# Reading a minibinder interface, one side chain at a time

The surface this binder covers runs along an exposed strand of the target, with nonpolar side chains beside it, and continues over a loop onto a helical patch rich in lysine and arginine. The target is a GAF and HTH_10 associated domain-containing protein from Haladaptataceae, and the binder is a 94-residue minibinder. Nothing here is measured: all structures and outcomes are computed predictions.

Target sequence: MTVIAEVTIPADELALAETFESVPGLVVELERMVVHPENRTMPYIWTVGQTGNDVEATLQDDPTTTAVTKLSELDGGSLYHIRWCRETQFTIEEILKVDPIIITGTGARQGWDFQIRFGDQKSISKLQENLNDRDVSVELKRLYAPEAPTVDGQFMLTPKQRIALTVALDAGYFDVPRKANLSELAEQLDITPQALSKRLRRAHKTMSRYVLTTGESGIERDKRRD

Starting binder sequence: GEIYKAKDIEQNKKGGWTFYVVNPFIDIEVVLDPKEGTLTLIVDDVKSDEKLPQKAEEVGENIIFYWKNPENPSEEIKVQIPKDMLETVLKFSQ

Structure prediction before any mutation:
């Protein structure tokens, strides 16, 4: 059964921990590239949220890189080709050995977050075992079946959540300054303010996650590259 | 009754796991706390007082758990969780 796992690996156990410490706020996104089984590497990264100056030099000084080449520079970041040190390269090879489909990979000071599609759920356990054998921690954050091929976004929100969001938006609850308060909306929906607050928070979590993991990755960056 | 299928699992802030049912009519969560040994149902933001399901039944590759609906105790809520998902999250336990 195909599943999607969201996992986190500490930066000091994979790559670029010193870079993330030196450049606060830096976000690195993997350019997904599995060209050939013999080329089990992930050598392309985008720097995001930091423009210019010393990011290239910091990457070059990072002990997990042996060569860094800037390939292009854009307003919101730069594309680099990285040759990883031996230890990092071995860890990447262990990740790729289970034939994952890496949907996203994002590195920052808090660690590397991967969204990975597996064809077989046993591959998740094998990945963890392979990495644990190298003293690399893998934290599972989320596991779900990929039902998302449908275009009906409401698979993400319950009808009650959708109604709550719609009513809150229309009433100006999210405006600054607010045009309606929580108690007024709860009365309109015939629920308690506590239930409404929770419903709105869950709806926001779902929508934010969707935007940040699928809608954001669907932003024209990939299409722009082609 | 309808059997609700949990297909989305998140690690929660207490080091346990929250199983989500995606359903257009009802918001169902099941919270596993491996430290306390509890498996708690939440229906439309109402938490069950039951610390464990009333019944658990293996059906093929799944386990079906049974609770009273905390919003309507005369009703029963059945949640199906795949065995391999349970095994996976327990293997990644804190």
């Amino acid at each position: 059964m195909t599943v999607i796992a969201e996992v986190t690996i500490p930066a000091d156990e994979l790559a670029l921990a010193e870079t993330f410490e030196s450049v606060p706020g830096l976000v690195v996104e993997l350019e997904r590239m599995v060209v050939h089984p013999e080329n089990r590497t992930m050598p392309y990264i985008w720097t995001v949220g930091q423009t210019g100056n010393d990011v290239e030099a910091t990457l070059q000084d990072d002990p997990t890189t042996t060569a860094v080449t800037k390939l292009s520079e854009l307003d919101g970041g730069s594309l680099y080709h990285i040759r990883w040190c031996r230890e990092t390269q071995f860890t990447i090879e262990e990740i790729l050995k289970v034939d994952p489909i890496i949907i996203t990979g994002t590195g920052a000071r808090q660690g590397w977050d991967f969204q990975i599609r597996f064809g077989d759920q046993k591959s998740i356990s094998k990945l963890q075992e392979n990495l644990n054998d190298r003293d690399v921690s893998v934290e599972l954050k989320r596991l779900y079946a990929p039902e998302a091929p449908t275009v009906d976004g409401q698979f993400m929100l319950t009808p009650k959540q959708r109604i709550a969001l719609t009513v809150a938006l229309d009433a100006g609850y999210f405006d600054v300054p607010r045009k309606a308060n929580l108690s007024e909306l709860a009365e309109q929906l015939d629920i308690t303010p506590q239930a409404l607050s929770k419903r709105l928070r869950r709806a926001h979590k779902t929508m934010s996650r969707y935007v940040l993991t699928t809608g954001e990755s669907g932003i024209e960056r990939d299409k722009r590259r082609d | 009754g309808e059997i609700y299928k949990a297909k989305d699992i998140e690690q929660n802030k207490k080091g346990g796991w929250t199983f989500y049912v995606v359903n257009p009519f009802i918001d169902i969560e099941v919270v596993l706390d491996p430290k306390e040994g509890t498996l708690t149902l939440i229906v439309d933001d109402v938490k069950s007082d039951e610390k464990l399901p009333q019944k658990a039944e293996e059906v093929g590759e799944n386990i079906i758990f049974y609770w009273k609906n905390p919003e309507n105790p005369s009703e029963e809520i059945k949640v199906q969780i795949p065995k391999d998902m349970l095994e996976t999250v327990l293997k990644f336990s804190q």

At the start, the binder's first strand pairs with the target strand through backbone hydrogen bonds to K141, L143 and A145. A binder helix lies alongside, while acidic binder residues face the basic patch. Every change below is in the binder, and each mutant is compared with the working design, meaning the best one so far.

## The binder's sheet and helix

Is I42->P, together with V89->M, likely to harm binding? Yes, it is predicted to be very harmful, and the starting design stays. I42, in the fourth strand, has no lasting target contact, and V89, in the helix, only grazes target L140. The mutant cannot be placed reliably on the target. Proline lacks the backbone NH that strands use to pair, so damage to the fold is plausible, but neither change can be blamed alone.

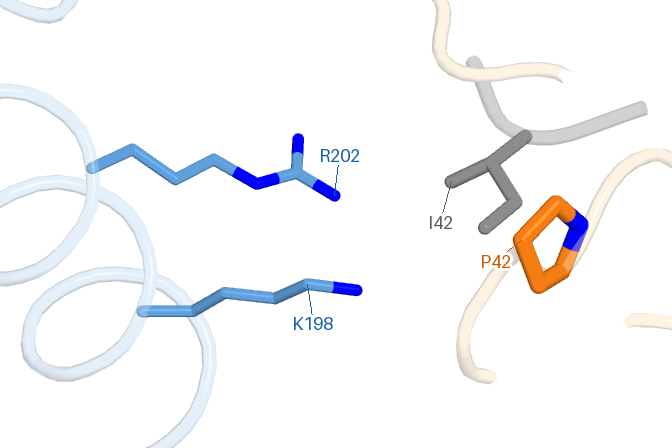
I42->P is overlaid on the earlier pose near target K198 and R202, with the old side chain gray, the new one orange and target residues blue. Dashes in these pictures mark polar contacts in a single prediction; some don't hold up in repeat predictions, and the text doesn't count them.

Is the Q11->W mutant better, worse or the same? About the same in the prediction, so Q11 remains. On the first strand, glutamine rests against target E139 and K141. Tryptophan keeps the K141 contact and its backbone hydrogen bond, but not the E139 contact. Elsewhere, binder T88 reaches target I124 while binder V22 leaves target F155.

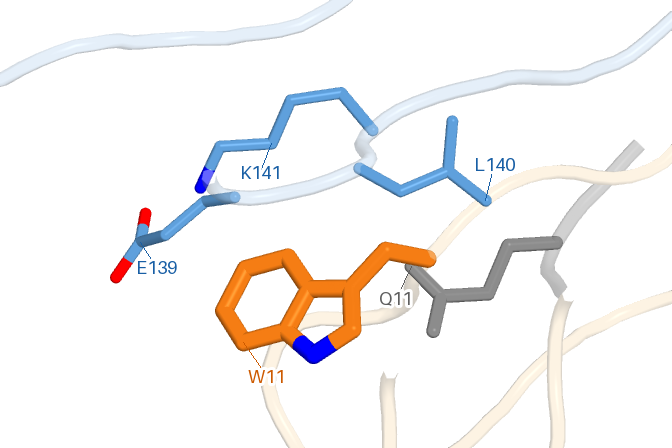
Q11->W is shown with target E139, L140 and K141.

Does F92->T undermine what the working design does well? Yes, the predicted loss is large, and F92 stays. From the binder helix, its ring nestles among target I124, Q128, V138 and L140, a mostly nonpolar cluster. With threonine, no dependable bound arrangement emerges. A short, polar side chain probably cannot cover that surface.

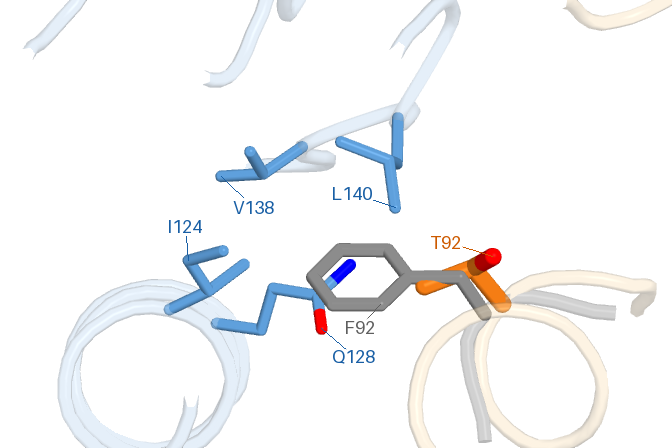
F92->T is shown with target I124, Q128, V138 and L140.

## Around target L143

Is I9->V likely to harm binding? No, it is predicted to help, and V9 enters the working design. Both residues make a backbone hydrogen bond from the first strand to target L143, but valine also packs against that leucine. It keeps isoleucine's strand-friendly branching with one carbon fewer, which may allow a closer fit. Binder D45 also gains a salt bridge to target R199, while binder V22 and M85 lose touch with target F155 and Y144, respectively.

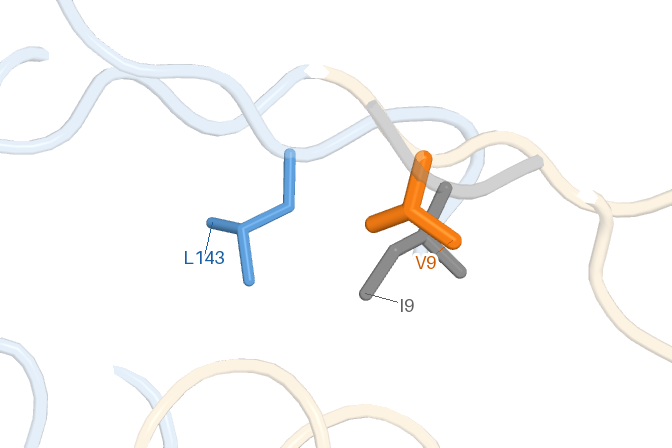
I9->V is shown beside target L143.

How does M85->H compare with the working design? It is predicted to be about the same and is not kept. Histidine at this helix position preserves methionine's contact with target L143 and adds a hydrogen bond to target Q121. That gain may be offset elsewhere, since binder K7 loses its backbone bond to target A145 and binder D45 its salt bridge to target K198.

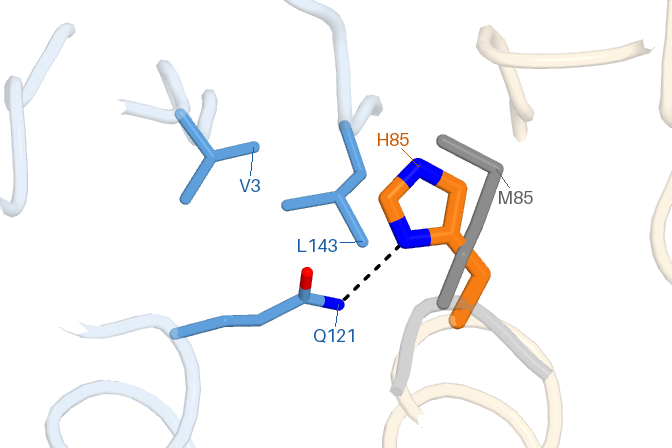
M85->H is shown with target V3, Q121 and L143.

Does M85->W undermine the working design? No, it builds on it in the prediction, and W85 is carried forward. Where methionine meets only target L143, tryptophan spreads across V3, L143, Y144 and A145 and hydrogen-bonds to Q121. Histidine makes a bond to Q121 too, so the broad ring surface is the likelier source of the gain. It comes despite lost polar links from binder D27 to target Q161 and binder E71 to target K160.

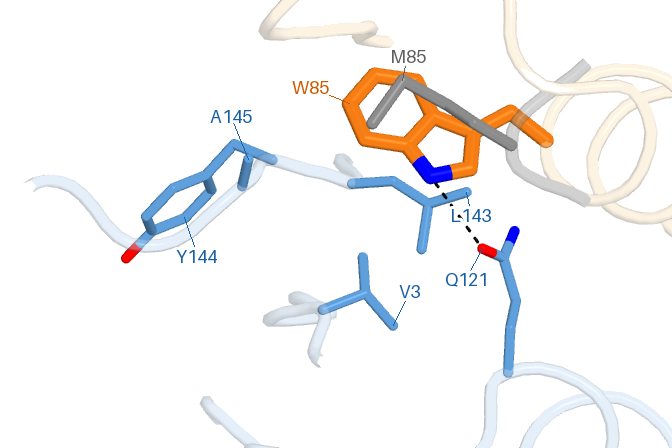
M85->W is shown with target V3, Q121, L143, Y144 and A145.

## The target's loop and flanking helices

Is F25->A likely to hurt binding? No, it is expected to be neutral, and the working design keeps F25. The phenylalanine sits in a binder loop without a consistent target partner, and alanine merely brushes target P159. Removing a large ring can cost little when it covers nothing on the target.

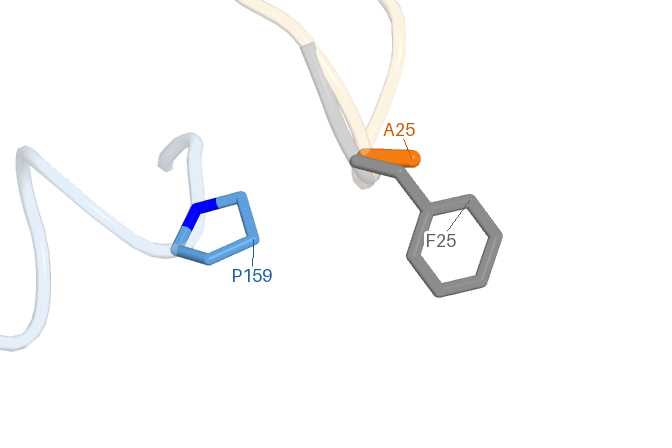
F25->A is shown near target P159, with the old binder laid onto the new pose.

Is the F92->S mutant better, worse or the same? Worse, by prediction, so F92 stays. Serine hydrogen-bonds to target Q128, and binder Q11 gains a hydrogen bond to target K141, but the ring's packing against target I124, Q128, V138 and L140 is gone. As with threonine, a small hydroxyl side chain seems a poor substitute for nonpolar bulk.

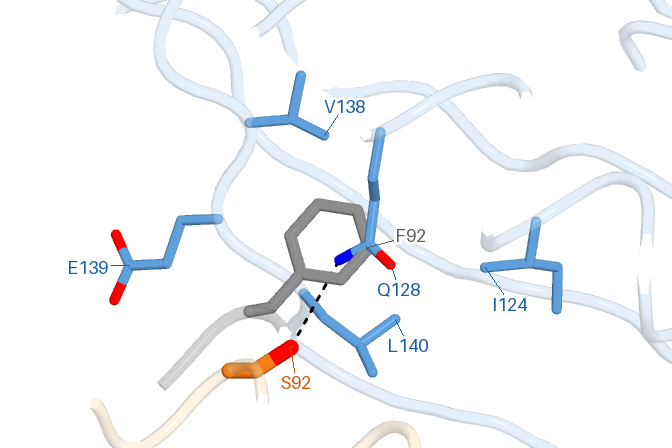
F92->S is shown with target I124, Q128, V138, E139 and L140.

Does pairing V22->F with F25->D undercut the working design? No, the pair is predicted to improve it, and both loop changes are kept. V22 lies against target M156, whereas F22 lies against R209, whose flat charged group can suit an aromatic ring. D25 lightly touches target R202, where F25 has no regular partner, and brings negative charge toward the basic patch.

The neighbours shift too. Binder Y20 meets target R209, binder P24 meets target T158, and binder E29 switches its salt bridge from target R202 to K205. Binder E10 and D27 lose bridges to target K205 and R202, respectively. The credit belongs to the pair, since neither change appears alone.

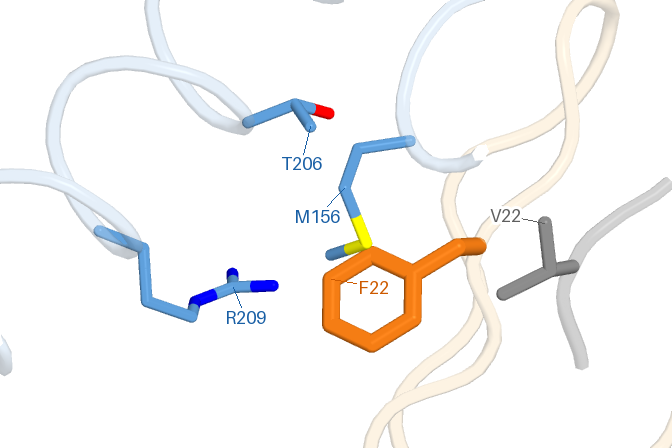
V22->F is shown with target M156, T206 and R209.

## Along the target strand

Is W85->M likely to harm binding? Yes, it is predicted to, and W85 stays. Tryptophan covers target V3, Q121, L143, Y144 and A145 and hydrogen-bonds to Q121, while methionine only skims Q121 and L143. This reversal suggests that the ring still matters with the binder loop altered.

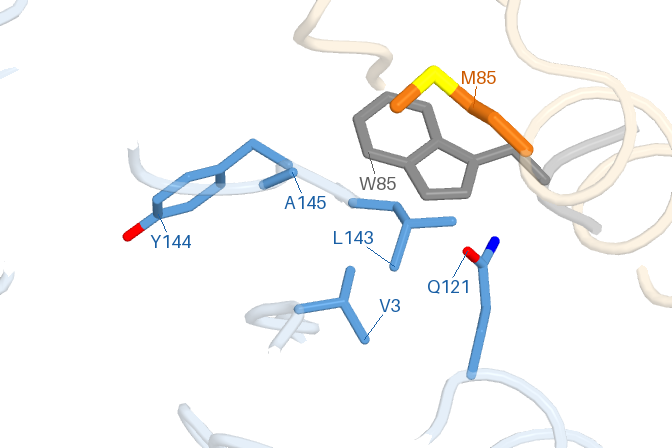
W85->M is shown with target V3, Q121, L143, Y144 and A145.

Where does V9->M stand against the working design? It is predicted to be far worse, so V9 remains. Methionine retains both the backbone bond and the packing with target L143, so its own contacts do not explain the drop. However, binder W85 loses target V3 and binder T88 loses target L143. With valine also ahead of isoleucine, one reading is that extra bulk here disturbs the seating of the binder helix.

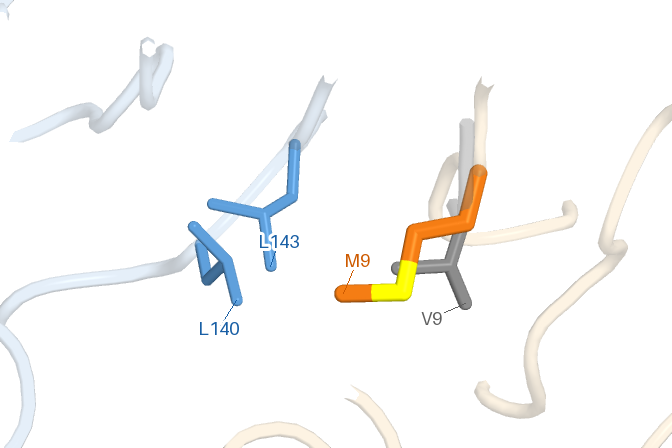
V9->M is shown with target L140 and L143.

Does T88->L undermine what already works? No, it keeps pace in the prediction, though it is not adopted. Threonine, in the binder helix, hydrogen-bonds to target Q121 and touches L143. Leucine lies against Q121, I124 and L143, but the hydrogen bonds to Q121 from binder positions 84, 85 and 88 disappear. Added packing appears to balance lost polar bonds.

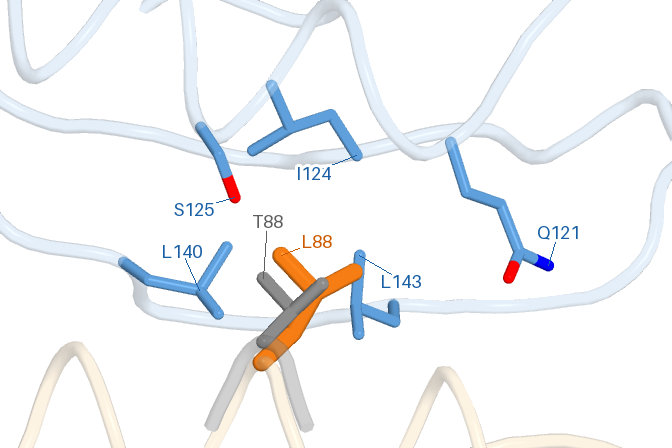
T88->L is shown with target Q121, I124, S125, L140 and L143.

Is Q11->L likely to be harmful? No, it is predicted to be neutral, and Q11 stays. Leucine maintains the backbone bond and packing with target K141 and adds contact with E139. Glutamine, tryptophan and leucine all fare similarly here, probably because the backbone does most of the work.

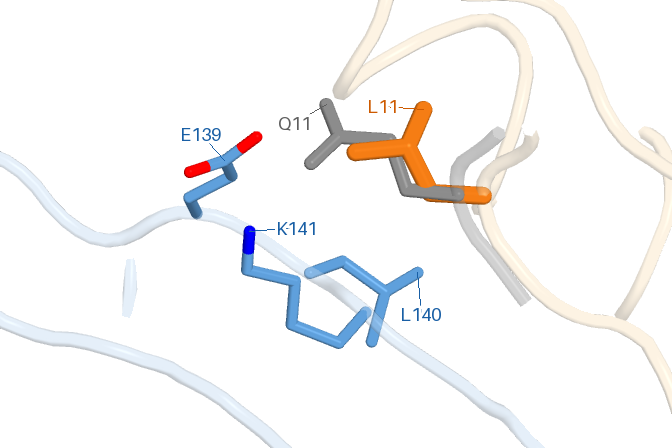
Q11->L is shown with target E139, L140 and K141.

## The binder's loops and first strand

Is the V46->K mutant better, worse or the same? The computed result is about the same, and V46 remains. Neither residue at this loop position holds a lasting contact with the target, so the added charge presumably has little to act on.

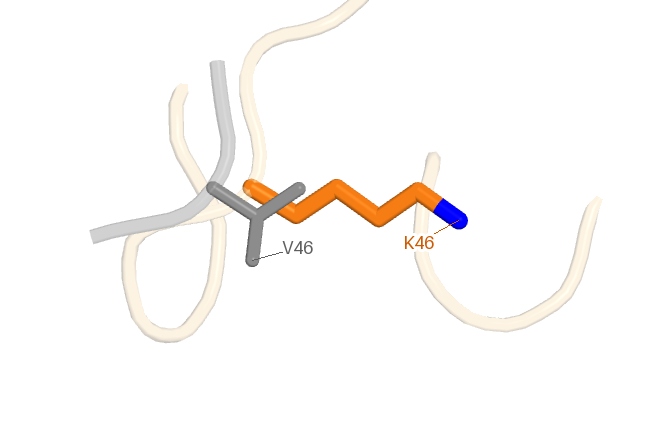
V46->K is shown with no target residue close enough to draw.

Does D8->M undermine the working design? No, it is predicted to build on it, and M8 is kept. On the first strand, aspartate forms a salt bridge with target R142 and touches Y144. Methionine packs against both, and its flexible nonpolar chain may suit the arginine's carbon stem and the tyrosine ring. Binder E10 takes over the bridge to R142, so that charge still has a partner. Binder E29 also gains a bridge to target R209, and binder D45 trades target R201 for K205.

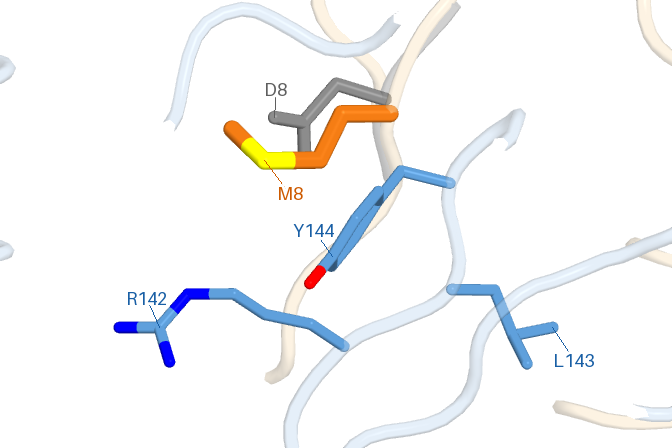
D8->M is shown with target R142, L143 and Y144.

Is P24->Y likely to harm binding? No, it is modelled as neutral, and P24 stays. This loop proline touches target T158 and makes a backbone hydrogen bond to Q161. Tyrosine keeps T158 and exchanges that bond for packing against target K160, apparently an even trade.

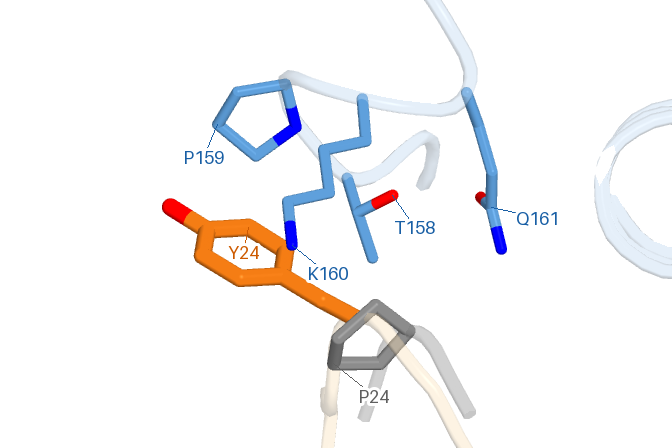
P24->Y is shown with target T158, P159, K160 and Q161.

Is the mutant combining M8->E and D25->L better, worse or the same? Far worse, as predicted, and neither change is kept. Glutamate still lies against target R142 and Y144, and adds salt bridges to R142 and R209. L25 loses the backbone bond that D25 makes to target R202 and only grazes P159. Binder Y20 and E29 let go of target R209, with E29 turning to R202, and binder P24 leaves target T158. E8 may draw R209 away from its partners, or L25 may unsettle the loop, but the effects cannot be separated.

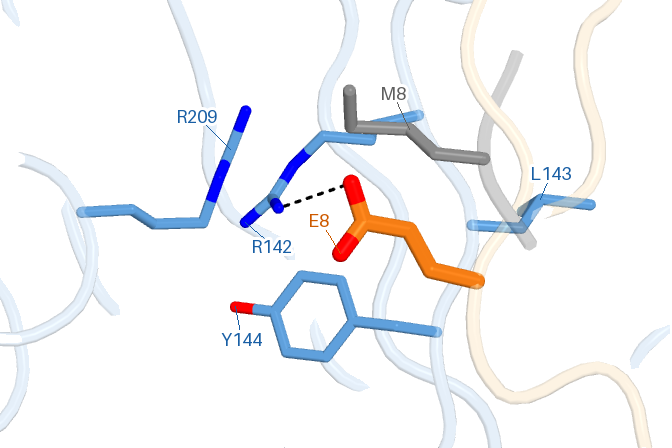
M8->E is shown with target R142, L143, Y144 and R209.

## The whole interface

The best design of the series carries D8->M, I9->V, V22->F, F25->D and M85->W. It is predicted to be far better than the start, and its interface is modelled with confidence.

Final binder sequence: GEIYKAKMVEQNKKGGWTFYVFNPDIDIEVVLDPKEGTLTLIVDDVKSDEKLPQKAEEVGENIIFYWKNPENPSEEIKVQIPKDWLETVLKFSQ

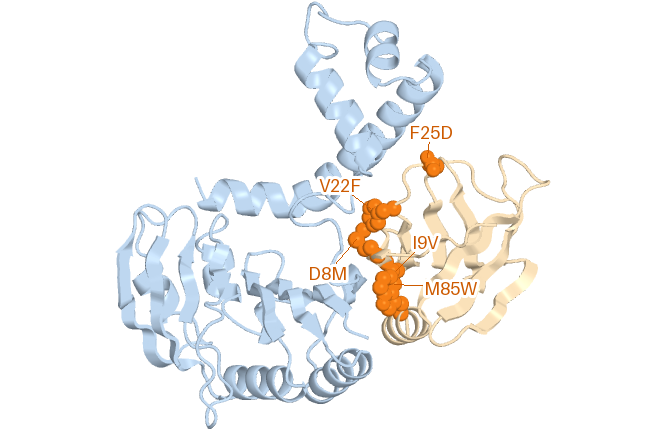
The final complex is shown with the target pale blue, the binder pale orange and the side chains that differ from the start as orange spheres.

What, then, does this target want from a binder? The predictions favor a strand that pairs with target L143 and K141 through the backbone of binder positions 9 and 11. Position 9 does best with compact valine, position 11 tolerates varied side chains, and position 8 prefers methionine to aspartate over target R142 and Y144. From the binder helix, they favor large aromatic rings: W85 over target L143 and Y144, and F92 among target I124, Q128, V138 and L140.

Toward the basic patch, they favor binder F22 and D25 as a pair, with F22 resting on target P149 and M156 in the final model. Binder D27, E29, D44 and D45 supply acidic partners for target R202, K205 and R209, though none is tested individually. The substitutions at binder positions 24, 46 and 88 make little difference.

The predictions argue against small polar residues at binder position 92, methionine at 9 or 85, and the combinations of P42 with M89 and E8 with L25.